# Nanobody edits against a DUF4442 domain-containing protein

The target was a DUF4442 domain-containing protein from a Gammaproteobacteria bacterium.

Target sequence: MLPAGATLFSLFLGWYAPYSGTIRARLEALEPGFARVVLRDRRGVRNHLKSIHAIALINLGEIATGLAVLSTLPGNMRGIVLGLNAEYLKKARGKLTASAKFELPAKIDDNTPCQARTDIVDEAGEVVAIIRADWLIGYKKQL

Starting nanobody, numbered sequentially rather than by an antibody scheme: DVQLVESGGGLVQPGGSLRLSCAASESADALRMAAWYRQGPGEQRELVAVILSGFPPKYADSVKGRFTISRDNAKNMVYLLMSNLRPEDTAVYYCNRLGFGPWGQGTQVTVSS

Structure prediction before any mutation:
């Protein structure tokens, strides 16, 4: 039996972040500090050379790393992405998988920089892109 | 799999208020990313409100200004405070981890005179 909850993740993504919804990413796993997101190779995400577009890859990585960070972030903390970096290592074709792990830094002040990373792999297990998300996290201030 | 249990539904008159609750049985971390969905009679399940750690809550246009999602980390709970209820808010309400994982039974809200 297919997990019904996994199909409704796409509804959330398209509702919450419409641009990100256009790549139709699927969530395969979500645990504290871990997310695995997959992207299907289809015309809507391809560039003019029939490989998966570089922007779709950075968006996939943003989703995976963002879920990994947010699944760990306590309710008395806040966070913001300050930067996204991509290294493209191989032409991306076929089903792609982005797995991201994140651990909170041991020491957290008002504004603590940290980074989450995913190596996006193809069906052969080869890395096609490395995506790094630079975060600034800290405790929420009370008024 | 983490179990999420909805409660707090009931019958209420138009203009009334209810607070729905969402409890995680084992892990406080399960509620760091939570959403309320609802499904009216003969309708598809739709998003109502989302709470993500680190970001402001987001609401469906149909409920903005009337509904408030919140999280109590000490009690491991997510709430949906519904005010100024209308008959079109009648639905089964579900909480979930952004549509991932198993769904609970939901809690019925009926707005009727």

All structures and binding outcomes were computed predictions, not measurements.

## R to N at position 32, L to G at position 98

These edits were predicted to weaken binding greatly. In the starting design, binder R32 in CDR1 lay against target T72 and hydrogen-bonded to the backbone of target L73, while binder L98 in CDR3 touched target F12. The variant could not be placed reliably. Glycine has no side chain to cover F12, a plausible cost, although neither edit was isolated.

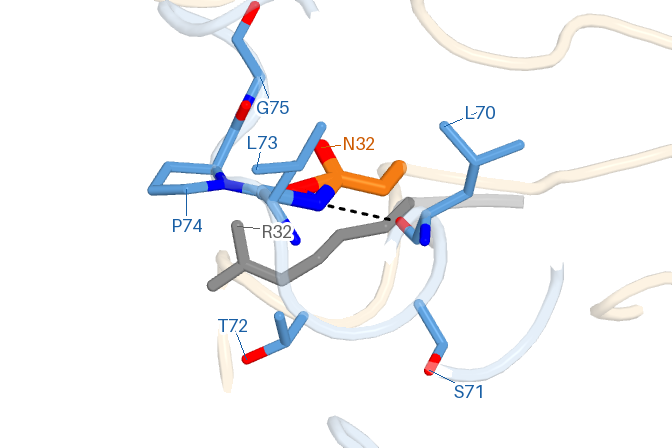
R to N at position 32, with the old side chain gray, the new one orange and target residues L70 to G75 blue. Each close-up shows one of several predicted models, with close polar atoms joined by dashes; the discussion ignores those that don't recur across predictions.

## Y to L at position 59, R to L at position 97

For binding to the target, this pair was predicted to be neutral. Binder position 59 only grazed target W15 with either residue. Binder L97 lost the hydrogen bond from arginine to the target L30 backbone and made no lasting contact, suggesting that this bond was dispensable. The starting design remained the current lead.

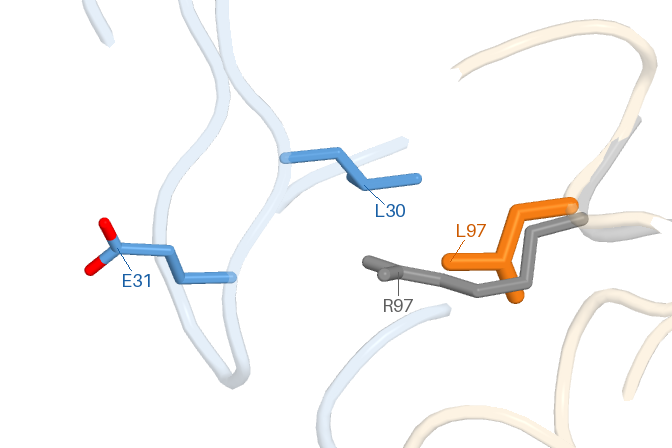
R to L at position 97, beside target L30 and E31.

## R to K at position 97, F to I at position 100

With these edits, the binder's modelled hold loosened sharply, leaving no dependable arrangement of the complex. Binder F100 had rested along target strand residues L27, E28, A29 and L30. Because position 97 had tolerated leucine, loss of the broad aromatic ring was the likelier cause.

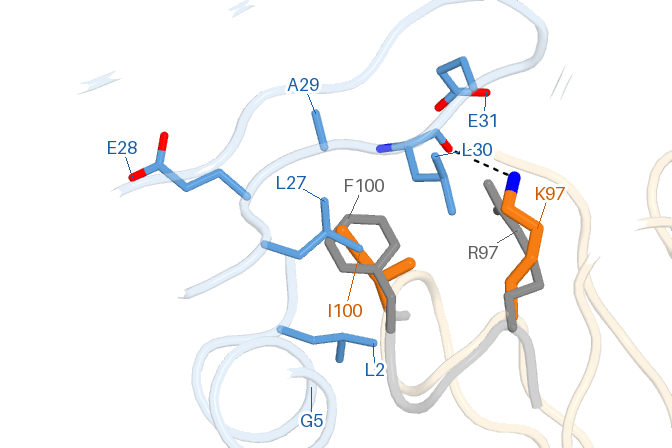
R to K at position 97 and F to I at position 100, near target L27 to E31.

## R to P at position 97, F to L at position 100

This variant was expected to bind far more weakly, and its contacts were uncertain. Leucine kept binder position 100 hydrophobic but offered no flat ring to the target strand. Proline may also have distorted the base of CDR3.

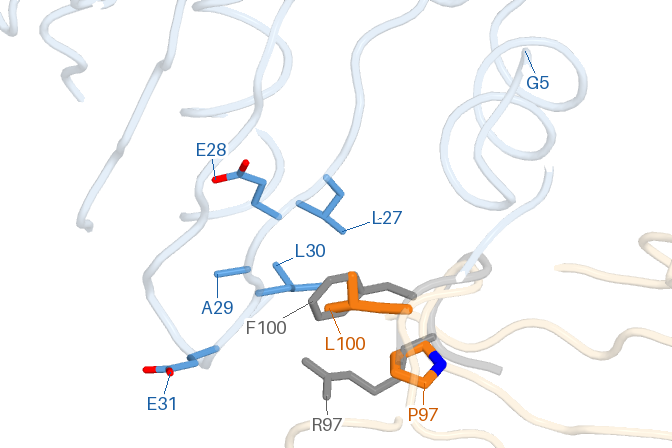
R to P at position 97 and F to L at position 100, near target L27 to E31.

## M to N at position 33, K to I at position 58

For predicted binding, these edits were highly detrimental. Binder M33 had sat among target L30, L67, L70 and S71, a largely nonpolar patch ill suited to asparagine. Binder K58 had lain against target W15 and Y16 and hydrogen-bonded to their backbone, which an isoleucine side chain cannot do. Either loss could explain why no reliable complex emerged.

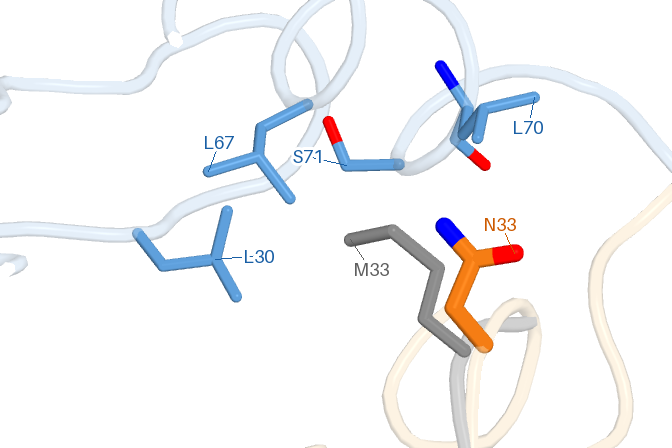
M to N at position 33, overlaid on the current lead's pose, with target L30, L67, L70 and S71.

## K to I at position 58, G to A at position 101

With this pair, the computed hold became much looser, and the binder's placement was unresolved. Binder G101 had made no consistent target contact. The recurrence of I58 pointed to the lost lysine interactions, though alanine might also have altered the shape of CDR3.

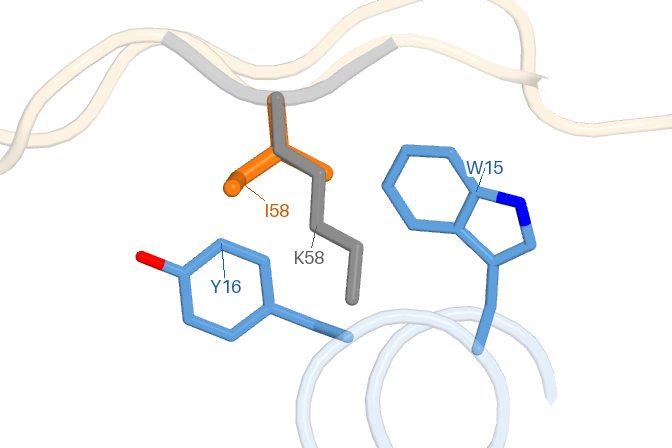
K to I at position 58, overlaid on the current lead's pose, with target W15 and Y16.

## R to N at position 32, S to N at position 53

These edits were predicted to leave binding about unchanged and were not kept. Binder N32 gave up the contact with target T72 but hydrogen-bonded to the backbone of target S71 and L73. Binder N53 preserved serine's bond to target L73. This tolerance of N32 implicated glycine at position 98 in the first variant.

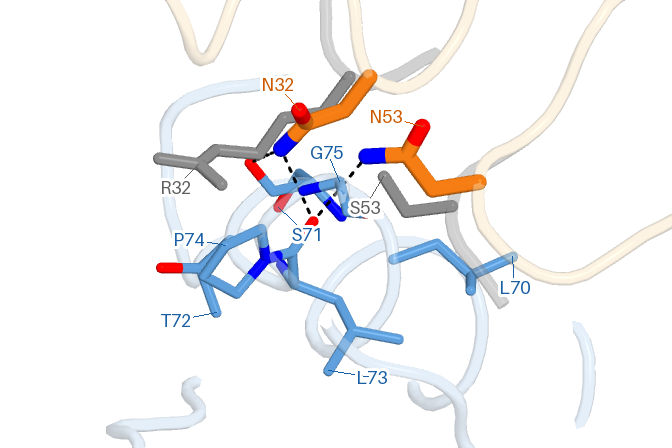
R to N at position 32 and S to N at position 53, beside target L70 to G75.

## M to L at position 33, Y to F at position 59

For binding to the target, this pair was predicted to be beneficial, and the variant became the current lead. Binder L33 still touched target L30, L70 and S71, though no longer L67, while binder F59 only brushed target W15, as tyrosine had. The less flexible leucine may have suited the patch, but the contacts did not explain the gain or assign it to either edit.

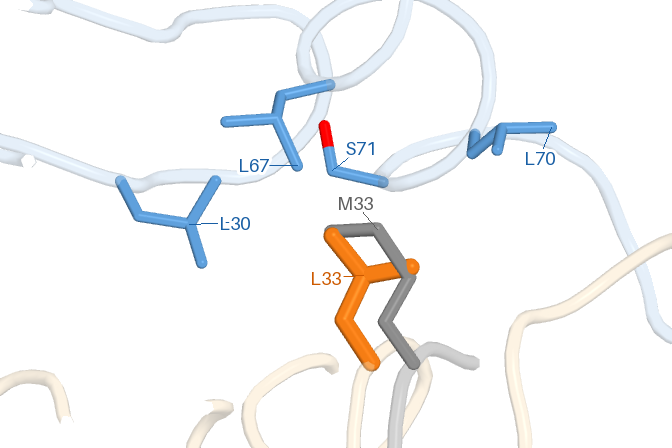
M to L at position 33, among target L30, L67, L70 and S71.

## L to F at position 52, R to D at position 97

With these edits, the modelled hold was far looser than the current lead's, and no trustworthy pose was found. Binder L52 had nestled against target F12 and Y16, where phenylalanine may have been too bulky. Aspartate also reversed the charge at a position that had contacted target L30 and bonded to its backbone.

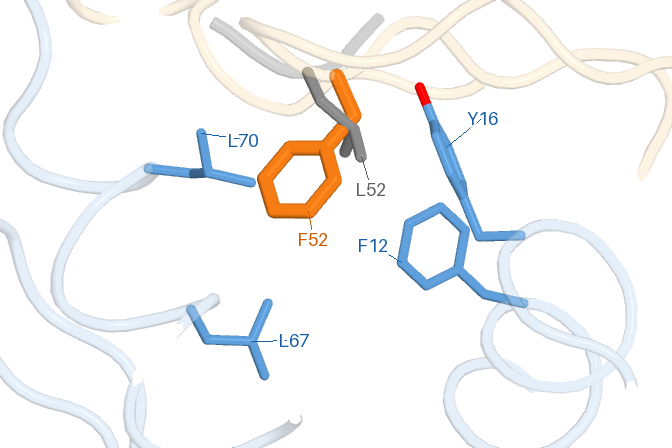
L to F at position 52, among target F12, Y16, L67 and L70.

## K to I at position 58, G to A at position 101, with L33 and F59

Repeated on the current lead, these edits were again expected to weaken binding severely, with no settled placement. The inherited edits apparently could not offset losing binder K58's bonds to target W15 and Y16, altering the CDR3 glycine, or both.

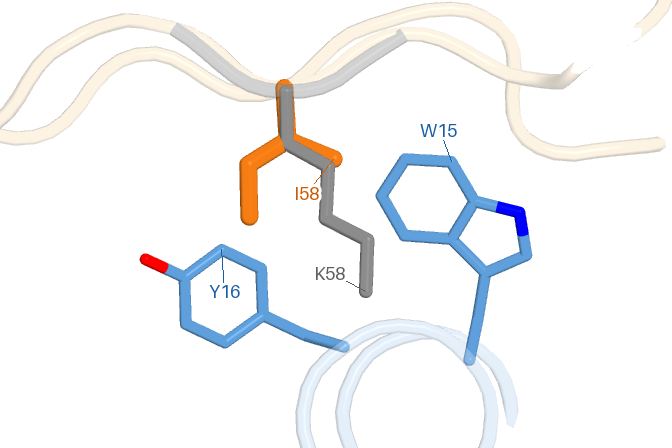
K to I at position 58, overlaid on the current lead's pose, beside target W15 and Y16.

## R to S at position 32, L to I at position 52

For computed binding, this pair was neutral, and it was not retained. Binder S32 exchanged arginine's contact with target T72 for contact with target S71 and a bond to the target L73 backbone. Binder I52 still met target F12 and Y16 and also reached L70. The added contacts brought no evident advantage.

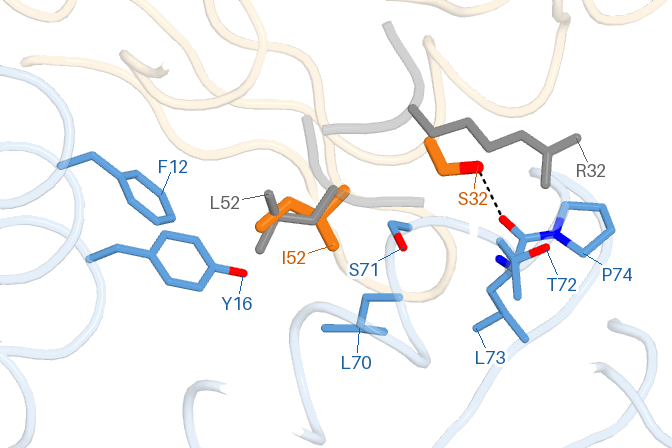
R to S at position 32 and L to I at position 52, with target F12, Y16 and L70 to P74.

## S to R at position 53, R to N at position 97

With these edits, the predicted hold slackened greatly, and the new contacts could not be established. Binder S53 had fitted against target L73 and bonded to its backbone, as binder R97 had with target L30. Since position 53 had accepted asparagine, the longer, charged arginine may have crowded the target loop, although N97 could have contributed.

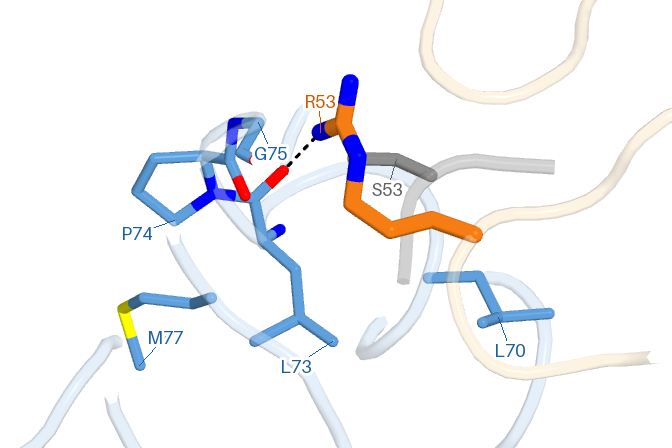
S to R at position 53, near target L70, L73, P74, G75 and M77.

## L to I at position 33, L to I at position 52

This variant was expected to bind much more weakly and had no reliable pose. Because I52 had been tolerated alongside S32, binder I33 was the stronger suspect. Isoleucine branches closer to the backbone than leucine and may have fitted poorly against target L30, L70 and S71.

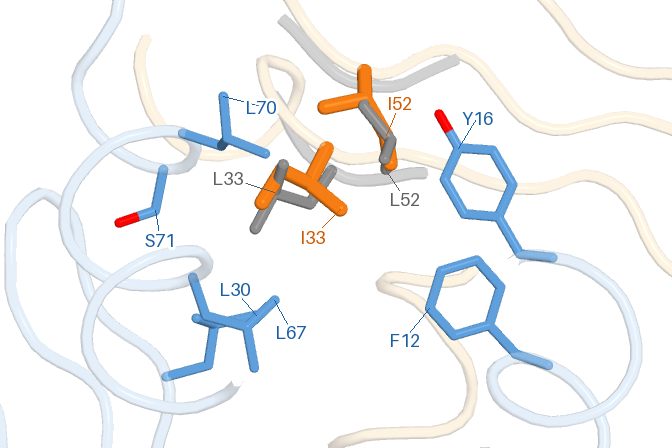
L to I at positions 33 and 52, with target F12, Y16, L30, L67, L70 and S71.

## R to N at position 32, L to G at position 98, with L33 and F59

For predicted binding, this pair was again strongly detrimental, leaving the complex poorly defined. Binder R32 had touched target T72, a contact that other variants had shed without harm. Removing binder L98 from target F12 therefore remained the more probable explanation.

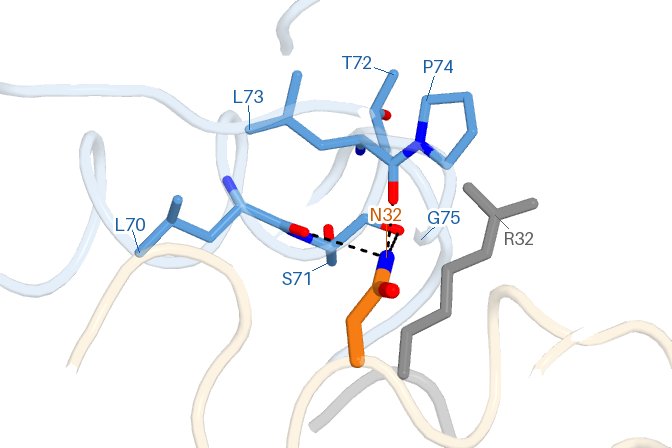
R to N at position 32, beside target L70 to G75.

## R to N at position 32, F to L at position 55

With these edits, the modelled hold tightened, and the variant became the current lead. Binder N32 left target T72, settled against target S71 and hydrogen-bonded to the backbone of target S71 and L73. Binder L55 kept the contact with target L70, and neighbouring binder G54 gained a backbone-to-backbone hydrogen bond with target G79. The smaller leucine may have let CDR2 approach that strand, but neither edit was tested alone.

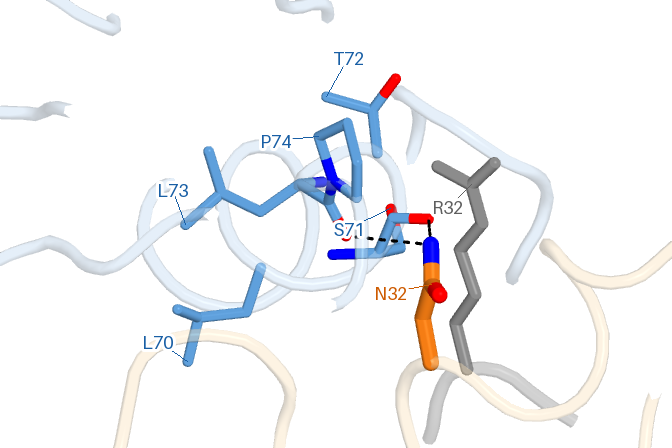
R to N at position 32, beside target L70 to P74.

## L to P at position 52, S to G at position 53

These edits were predicted to weaken binding greatly. Binder P52 kept contact with target Y16 but lost L70. Binder G53 merely skimmed target L70 and L73, without serine's hydrogen bonds to the backbone of target L73 and P74. CDR2 thus lost both nonpolar and polar contacts, which probably accounted for the decline.

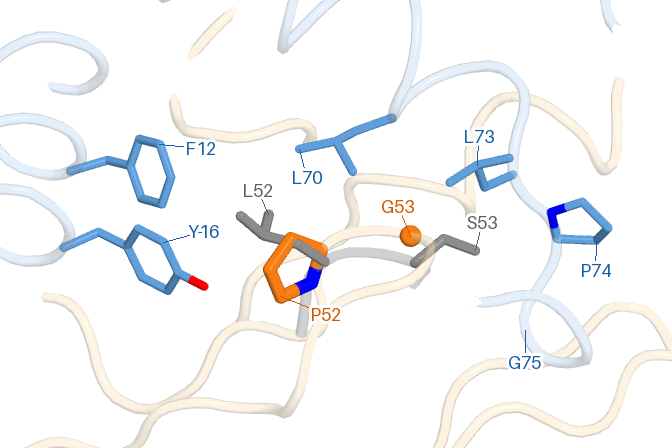
L to P at position 52 and S to G at position 53, with target F12, Y16, L70 and L73 to G75.

## L to V at position 33, G to A at position 54

For binding to the target, this pair was computed to be detrimental. The shorter binder V33 touched target L70 and S71 but no longer reached L30. Binder A54 met target L73 and R78 but lost the backbone bond to target G79. The new contacts apparently did not repay these losses.

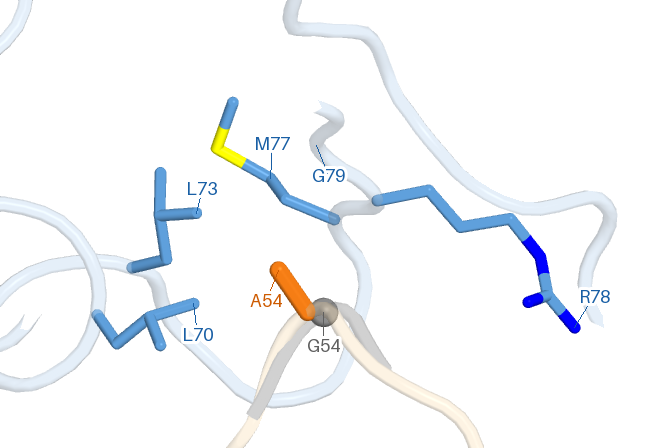
G to A at position 54, near target L70, L73 and M77 to G79.

## V to T at position 50, R to D at position 97

With these edits, the predicted hold loosened sharply. Binder T50 stayed against target F12 and W15 but lost Y16, and binder D97 scarcely reached target L30. Elsewhere, binder Y37 and K58 lost hydrogen bonds to the backbone of target L8 and W15, respectively, while binder W103 gained contact with target L2. A hydroxyl in the aromatic patch, a negative charge near target E31, or both may have shifted the interface.

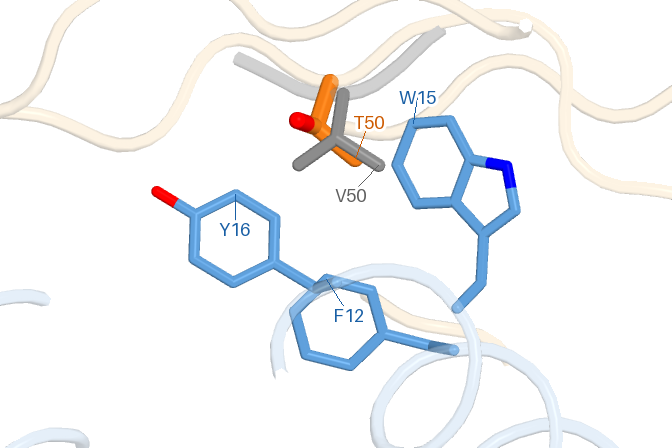
V to T at position 50, against target F12, W15 and Y16.

## The resulting design

The best design carried R to N at position 32, M to L at position 33, F to L at position 55 and Y to F at position 59. It was predicted to bind far better than the start, with a confidently modelled interface.

Final sequence: DVQLVESGGGLVQPGGSLRLSCAASESADALNLAAWYRQGPGEQRELVAVILSGLPPKFADSVKGRFTISRDNAKNMVYLLMSNLRPEDTAVYYCNRLGFGPWGQGTQVTVSS

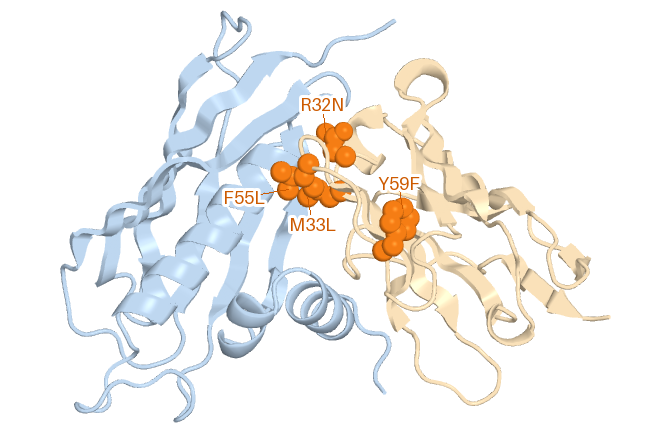
The whole final complex, with the target pale blue, the binder pale orange and side chains that differ from the start as orange spheres.

## What the predictions favored

The predictions favored nonpolar side chains against the target's helices. Binder L47, V50, L52 and L98 together covered target F12, W15 and Y16, while binder L33 and L55 met the patch around target L70. An aromatic ring at binder position 100 appeared to suit target L27 to L30.

The favored polar contacts were to the target's backbone: compact N32 and S53 at target S71, L73 and P74, glycine at position 54 beside target G79, and K58 at target W15 and Y16. Binder position 59 was permissive, and position 97 tolerated leucine.

Because edits came in pairs, the choices to avoid were inferences: asparagine, isoleucine or valine at position 33, threonine at 50, phenylalanine or proline at 52, arginine or glycine at 53, alanine at 54, aspartate at 97, and loss of K58, L98 or F100.